# A nanobody against bacterial ribosome-binding factor A

The target, ribosome-binding factor A: MESNRQKKISKILQQDLADILQGAARKGGLKGIIISVSKVSVTTDLSIAKVYLSVFPSGKADEILAGIKANTPLIKHEVSQRTKNQLRRTPNFMFFIDDSLDYIEKIDKSLKGIDNPINP

The starting nanobody, numbered sequentially rather than by an antibody scheme: QVQLVESGGGMVQPGGSLRLSCAASGFTLRGFIMSWVRRAPGKGPEWVSTIIEIFNLTSYADSVKGRFTISRDNAKNTLYLQMNSLKPEDTALYYCATDGFSPTSGMDHWGQGTQVTVSS

All structures and binding outcomes here are computed predictions, not measurements.

## CDR2 and CDR3 along the target helices

The first mutant changes binder Ser102, which hydrogen-bonds through its backbone to target Lys27, to Asp. Swap this in and the binder is predicted to end up weaker. No reliable pose emerges to explain why.

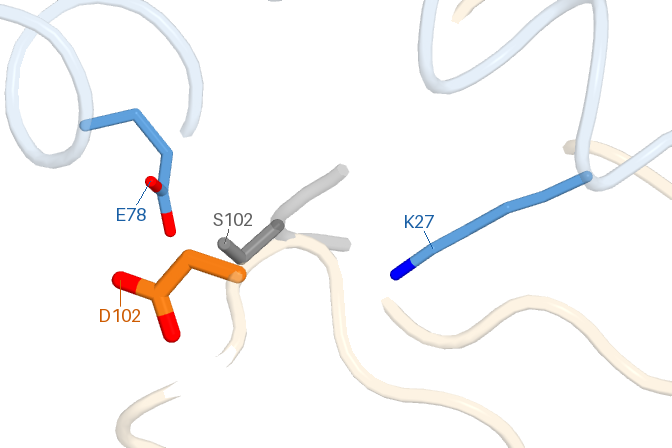
Ser102 to Asp overlaid on the earlier pose, with the old side chain gray, the new one orange and target Lys27 and Glu78 blue. Only one of the repeated predictions is pictured each time, with dashes for its possible hydrogen bonds; some don't hold up in repeat predictions, and the text doesn't count them.

Next come Leu57 to Val and Phe101 to His. The leucine rests on target Leu30, Glu63 and Ile64, the phenylalanine on Ile20, Leu74, Ile75 and Glu78. Together, the mutations appear to disfavor binding in the model. Placement becomes uncertain, perhaps because both sacrifice nonpolar surface.

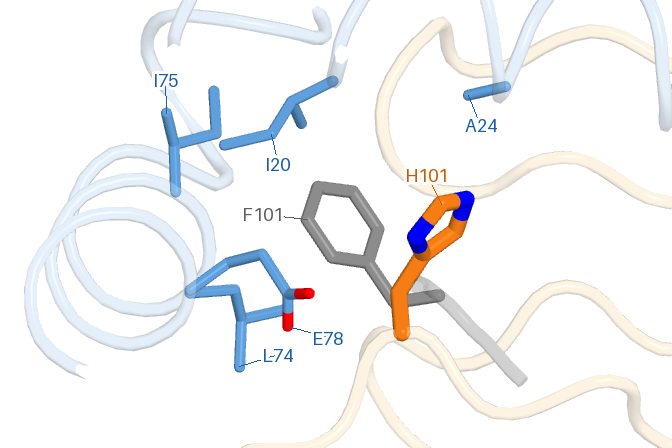
Phe101 to His beside target Ile20, Leu74, Ile75 and Glu78.

Ile54 to Trp is paired with Asp99 to Trp. The isoleucine touches target Ile75 and shares a backbone hydrogen bond with Ile68; the aspartate forms a salt bridge with target Lys27. This mutant underperforms the running best in predicted binding. It finds no settled pose, possibly through crowding.

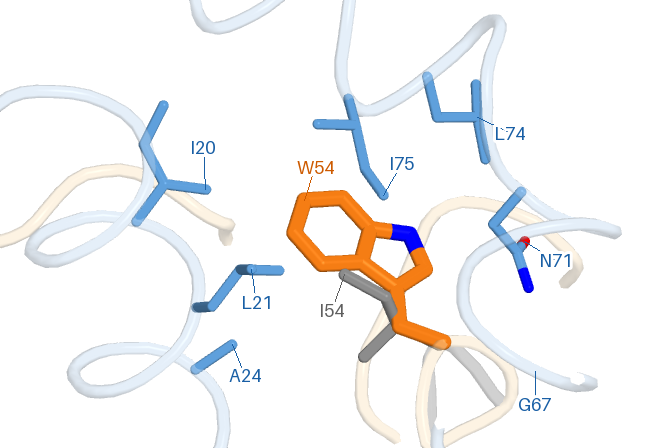
Ile54 to Trp among target Leu21, Ala24, Asn71 and Ile75.

Ile54 to Tyr and Ser102 to Lys alter residues that meet target Ile75 and Lys27, respectively. Were the binder to take them on, the expected result would be a loss of binding. The pose is unreliable, and neither mutation can be singled out.

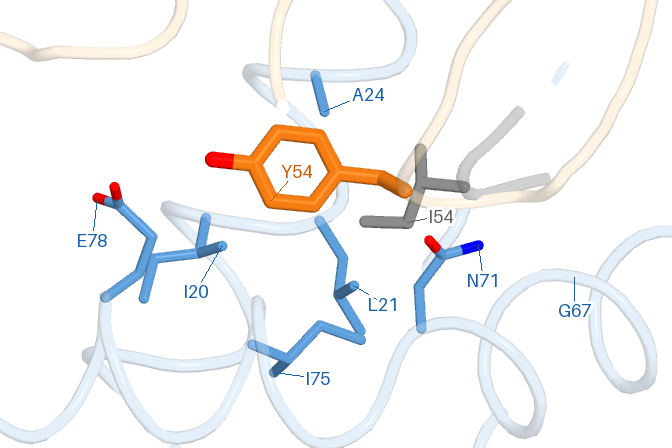
Ile54 to Tyr near target Ala24, Asn71 and Ile75.

Ile54 to Leu comes with Pro103 to His, where the proline only grazes target Lys27 and Arg82. Swap these in and predicted binding stays about level, so neither is kept. The leucine retains the old contacts and also leans on target Ile68, while the histidine meets target Arg82. A similar aliphatic residue seems tolerable at binder position 54.

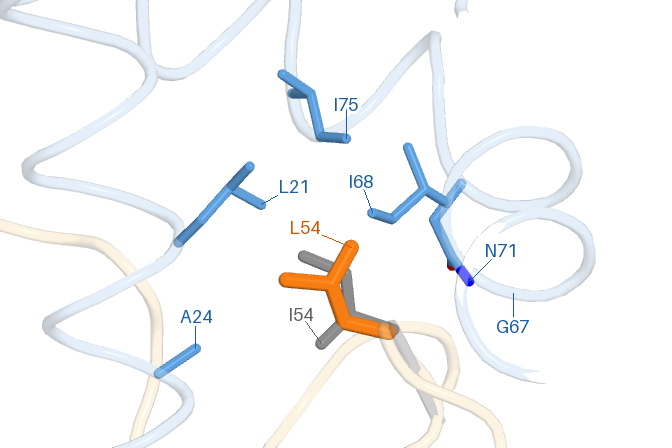
Ile54 to Leu beside target Ile68 and Ile75.

Ile54 to Thr accompanies Asn56 to Lys, where the asparagine brushes target Glu63 and Gly67. The pair appears to disfavor predicted binding. No dependable pose results; threonine may be too small and polar beside target Ile75, though the lysine could also contribute.

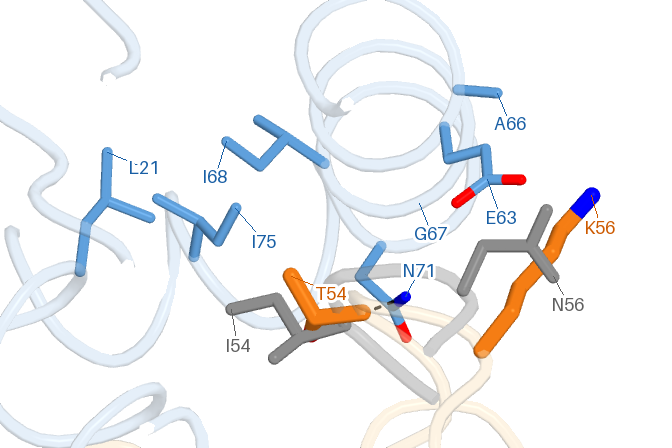
Ile54 to Thr and Asn56 to Lys near target Glu63, Gly67 and Ile75.

Phe101 to His returns with Ser105 to Glu, at a serine just within reach of target Lys27. This mutant is predicted to underperform the running best. Its placement is uncertain, and a second loss involving histidine hints that it suits the largely nonpolar patch poorly.

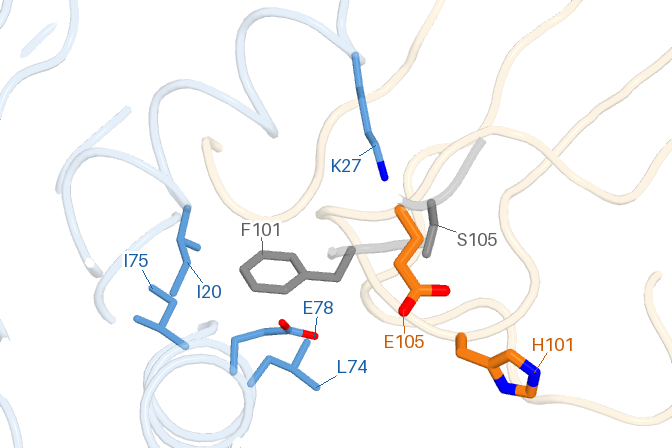
Phe101 to His and Ser105 to Glu overlaid on the earlier pose, near target Lys27, Leu74 and Glu78.

Thr50 to Arg, at a threonine skimming target Gly28, is combined with Ile54 to Asn beside target Ile75. Adopting both would be expected to weaken binding. With no clear pose, arginine's bulk and asparagine's polarity are both plausible causes.

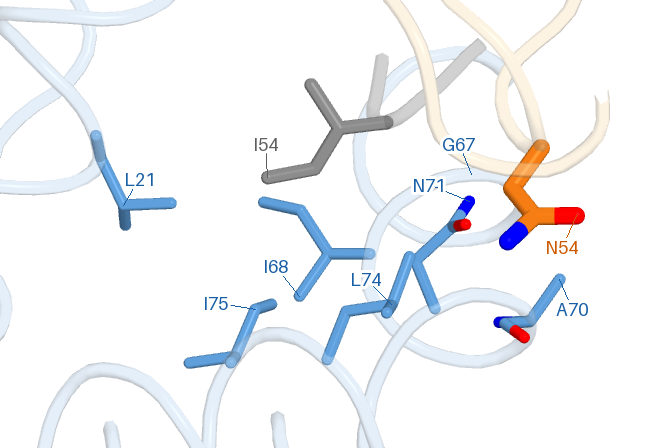
Ile54 to Asn overlaid on the earlier pose, near target Ile68, Asn71 and Ile75.

## Around target Ala24 and Lys27

Still on the starting design, Ile33 to Leu joins Pro103 to Asp. The isoleucine lies against target Ala24, Lys27 and Gly28, while the proline makes only glancing contact. Swap these in and the binder is predicted to be far stronger, becoming the running best.

Binder Leu33 keeps only the Lys27 contact, and Asp103 forms a salt bridge with target Arg26. Binder Ile52 and Ile54 gain target Ala24, Glu53 gains target Leu74, and Phe101 leaves target Ile20. The charge pair is an attractive explanation, but repacking may matter too, and neither mutation is isolated.

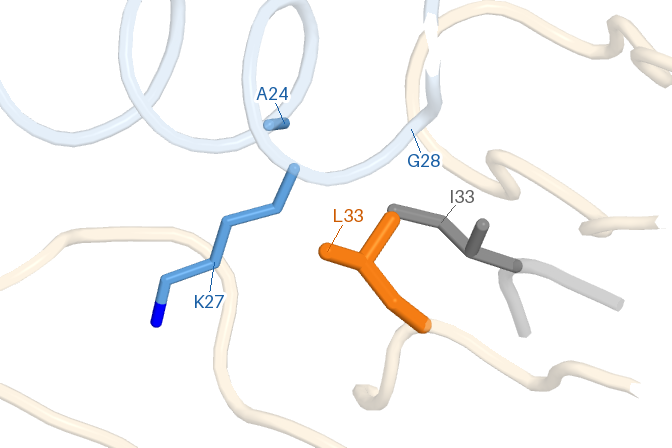
Ile33 to Leu beside target Ala24, Lys27 and Gly28.

Phe101 to Tyr changes a residue that now rests against target Ala24 and shares a backbone hydrogen bond with it. Taken on its own, it appears to favor binding in the model and is carried forward. Tyrosine keeps both interactions and reaches target Glu78, while binder Ile54 gains target Leu74. A ring with a polar tip probably suits this boundary between nonpolar and charged surface.

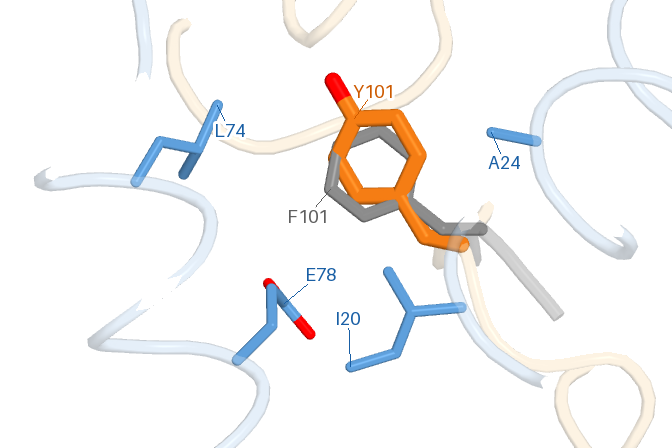
Phe101 to Tyr beside target Ala24, Leu74 and Glu78.

Next are Phe55 to Ile and Ser59 to Lys. The ring nestles among target Leu21, Ala24, Ala25, Leu30, Ile35, Ile64 and Ile68, and the serine hydrogen-bonds to the backbone of target Gly28. This mutant falls far below the running best in predicted binding. It has no trustworthy pose; an underfilled pocket or a lost hydrogen bond could be responsible.

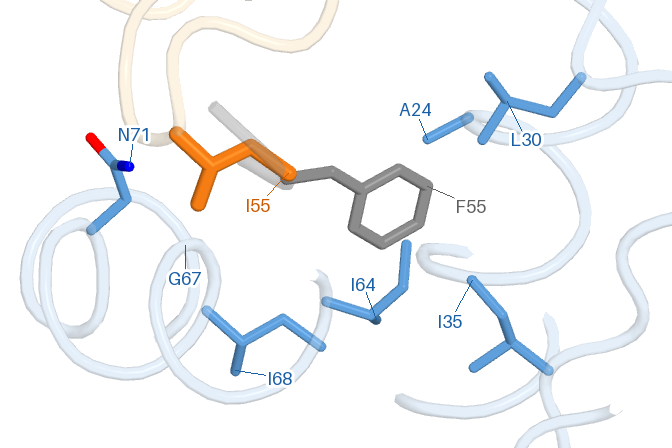
Phe55 to Ile overlaid on the earlier pose, among target Leu30, Ile35, Ile64 and Ile68.

Glu53 to Phe comes with Tyr101 to Leu. The glutamate touches target Leu74 and bonds through its backbone to Asn71; the tyrosine spans target Ala24 and Glu78. Were the binder to take both, the predicted loss would be large. Binder Phe53 keeps only the backbone bond, and Leu101 touches target Ala24 and Lys27 without the tyrosine's hydrogen bond. Binder Phe32 gains target Leu74, but other contacts go, including binder Ser102's bond to target Arg82, suggesting that both loops are disturbed.

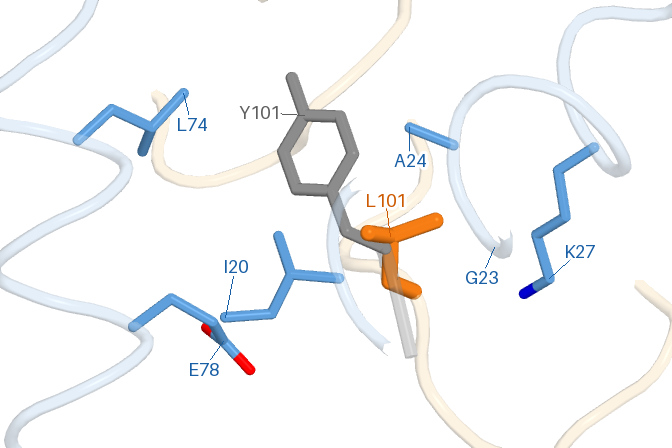
Tyr101 to Leu near target Ala24, Lys27 and Glu78.

Tyr101 to Leu is then made alone. By itself, it appears to disfavor modelled binding heavily. The leucine meets target Leu74 and Glu78 but loses Ala24, and CDR2 sheds contacts with target Ala24 and Leu74. This mutation could account for the previous loss, and the ring probably helps seat both loops.

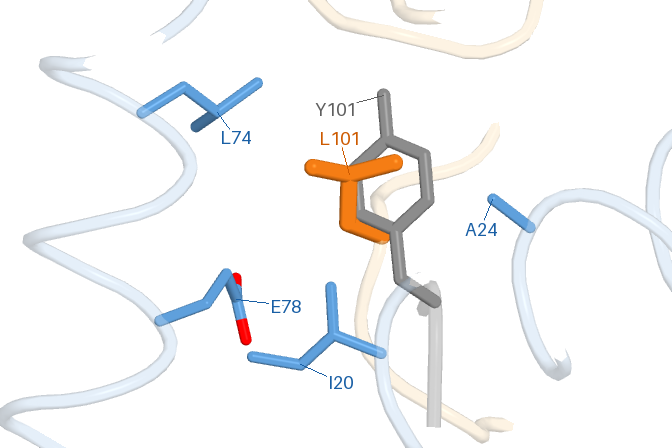
Tyr101 to Leu near target Ala24, Leu74 and Glu78.

## The hydrophobic pocket and its surroundings

Phe55 to Pro and Asp99 to Glu alter the pocket residue and the salt-bridge partner of target Lys27. This mutant is predicted to trail the running best badly. No stable placement is found; proline likely leaves the pocket unfilled and constrains the backbone.

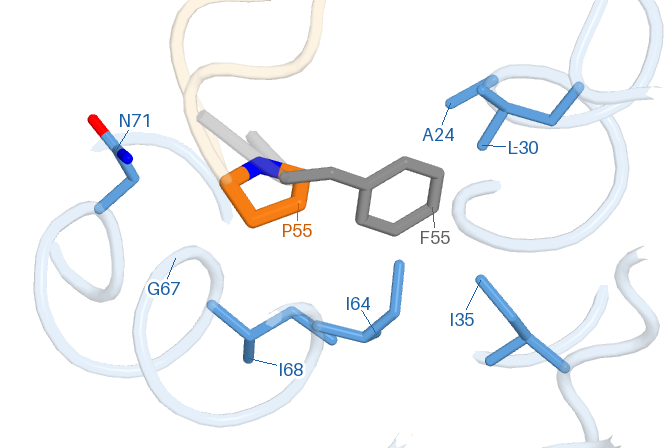
Phe55 to Pro overlaid on the earlier pose, among target Leu30, Ile35 and Ile68.

Gly31 to Trp is paired with Ile54 to Asn. The glycine skims target Leu74 and Glu78, while the isoleucine now contacts target Ala24, Leu74 and Ile75. Taking them on would bring a large predicted loss. The pose is unresolved, though the result fits a preference for aliphatic character at binder position 54.

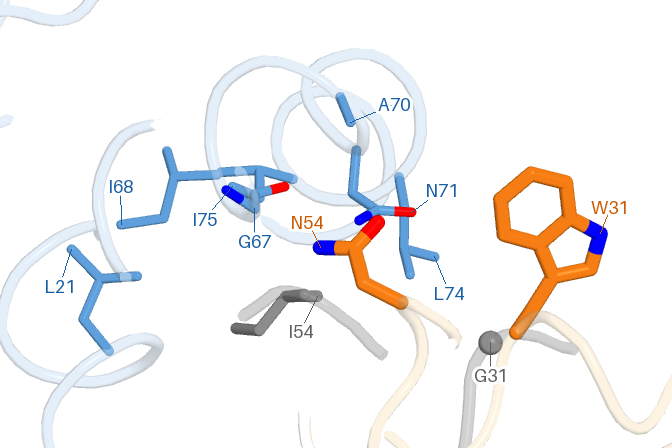
Ile54 to Asn and Gly31 to Trp overlaid on the earlier pose, near target Ile68, Leu74 and Ile75.

Asn56 to Gly comes with Met107 to Arg. The asparagine brushes target Gly67 and Asn71, and the methionine has no lasting contact. Swap these in and predicted binding strengthens, so both are kept. Neither gains a contact here, and binder Phe55 loses target Ile64, so the contacts do not explain the improvement.

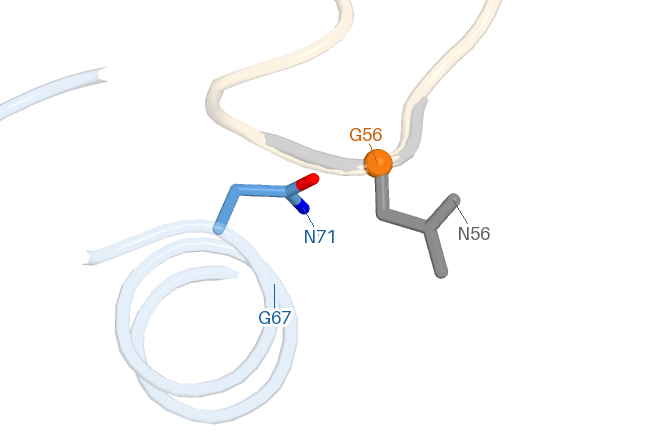
Asn56 to Gly beside target Gly67 and Asn71.

## CDR1 and the base of CDR3

Phe32 to Tyr, at a position without steady target contact, accompanies Asp99 to Glu opposite target Lys27. Together they appear binding-neutral in the model and are not kept. The tyrosine stays unengaged and the glutamate preserves the salt bridge, which points to proline as the likelier culprit when Asp99 to Glu last appeared.

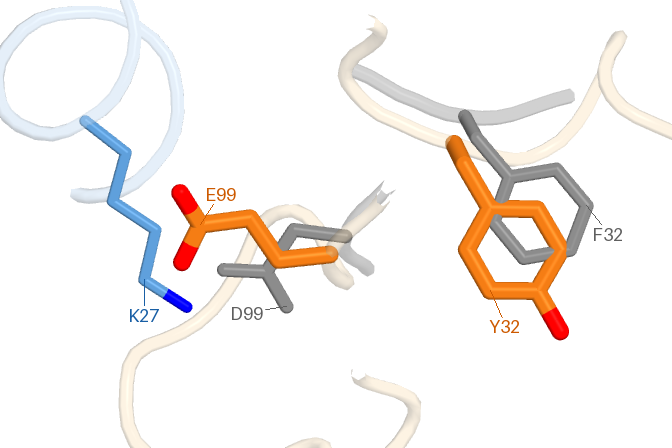
Asp99 to Glu and Phe32 to Tyr, with target Lys27.

Met34 to Asn, also without steady target contact, is combined with Asp99 to Ser at that same salt bridge. This mutant outperforms the running best in predicted binding and replaces it. The asparagine stays off the target and the serine only grazes target Lys27. The bridge seems dispensable, but the contacts leave the gain unexplained.

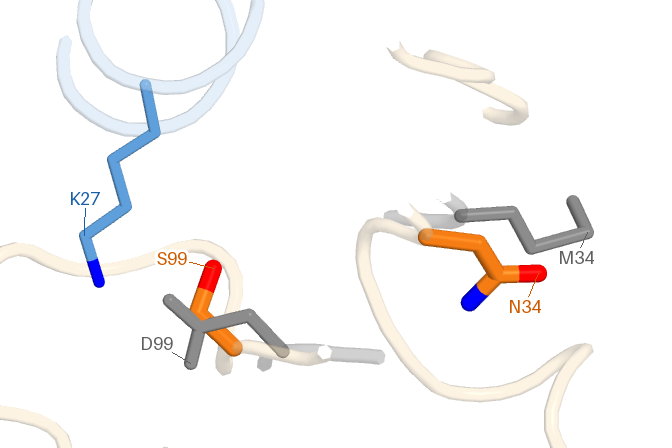
Asp99 to Ser and Met34 to Asn, with target Lys27.

Gly31 to Arg joins Arg107 to Leu. The glycine lightly touches target Leu74 and Glu78, and binder Arg107 by now forms a salt bridge with that glutamate. Were the binder to take both, predicted binding would hardly change, so the running best stands. Binder Arg31 brushes target Leu74 and His77, and the bridge disappears, suggesting that it contributes little or is compensated.

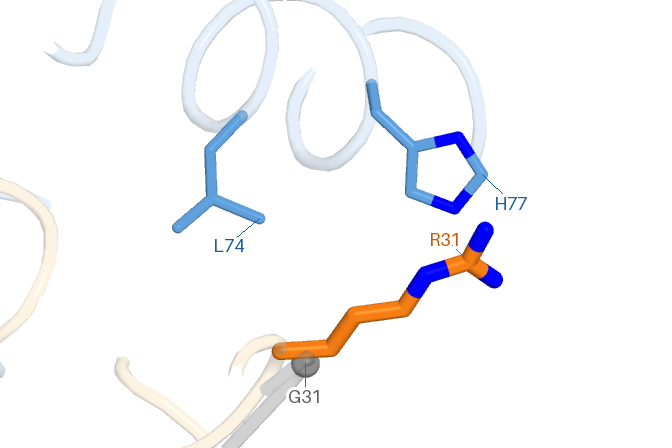
Gly31 to Arg near target Leu74 and His77.

## The whole interface

The best design overall carries Ile33 to Leu, Met34 to Asn, Asn56 to Gly, Asp99 to Ser, Phe101 to Tyr, Pro103 to Asp and Met107 to Arg. Its interface is confidently modelled, and it is predicted to bind far better than the start.

Its sequence: QVQLVESGGGMVQPGGSLRLSCAASGFTLRGFLNSWVRRAPGKGPEWVSTIIEIFGLTSYADSVKGRFTISRDNAKNTLYLQMNSLKPEDTALYYCATSGYSDTSGRDHWGQGTQVTVSS

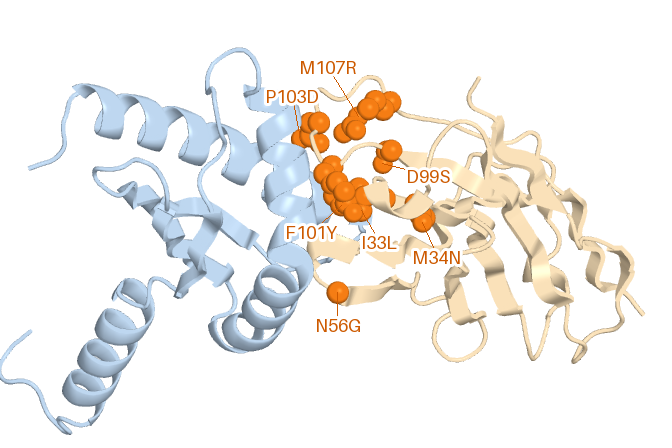
The final complex, with the target pale blue, the binder pale orange and side chains that differ from the start as orange spheres.

The predictions favor a hydrophobic CDR2, with binder Phe55 in the pocket lined by target Leu21, Leu30, Ile35 and Ile68, flanked by binder Ile52, Leu57 and a medium-sized aliphatic residue at 54. In CDR3 they favor an aromatic at 101, where single mutations put tyrosine above phenylalanine and far above leucine.

Around this core, the favored design hydrogen-bonds to target Ala24, Lys27, Gly28 and Asn71 through interactions involving backbone atoms, and sets binder Asp103 against target Arg26. That aspartate's benefit is seen only alongside Leu33, just as Gly56 and Ser99 each arrive with a partner. Salt bridges to target Lys27 and Glu78 look optional.

The predictions argue most directly against leucine at binder position 101. On the weaker evidence of paired mutations, they also discourage histidine there, smaller nonaromatic residues at 55, and polar or bulky aromatic residues at 54.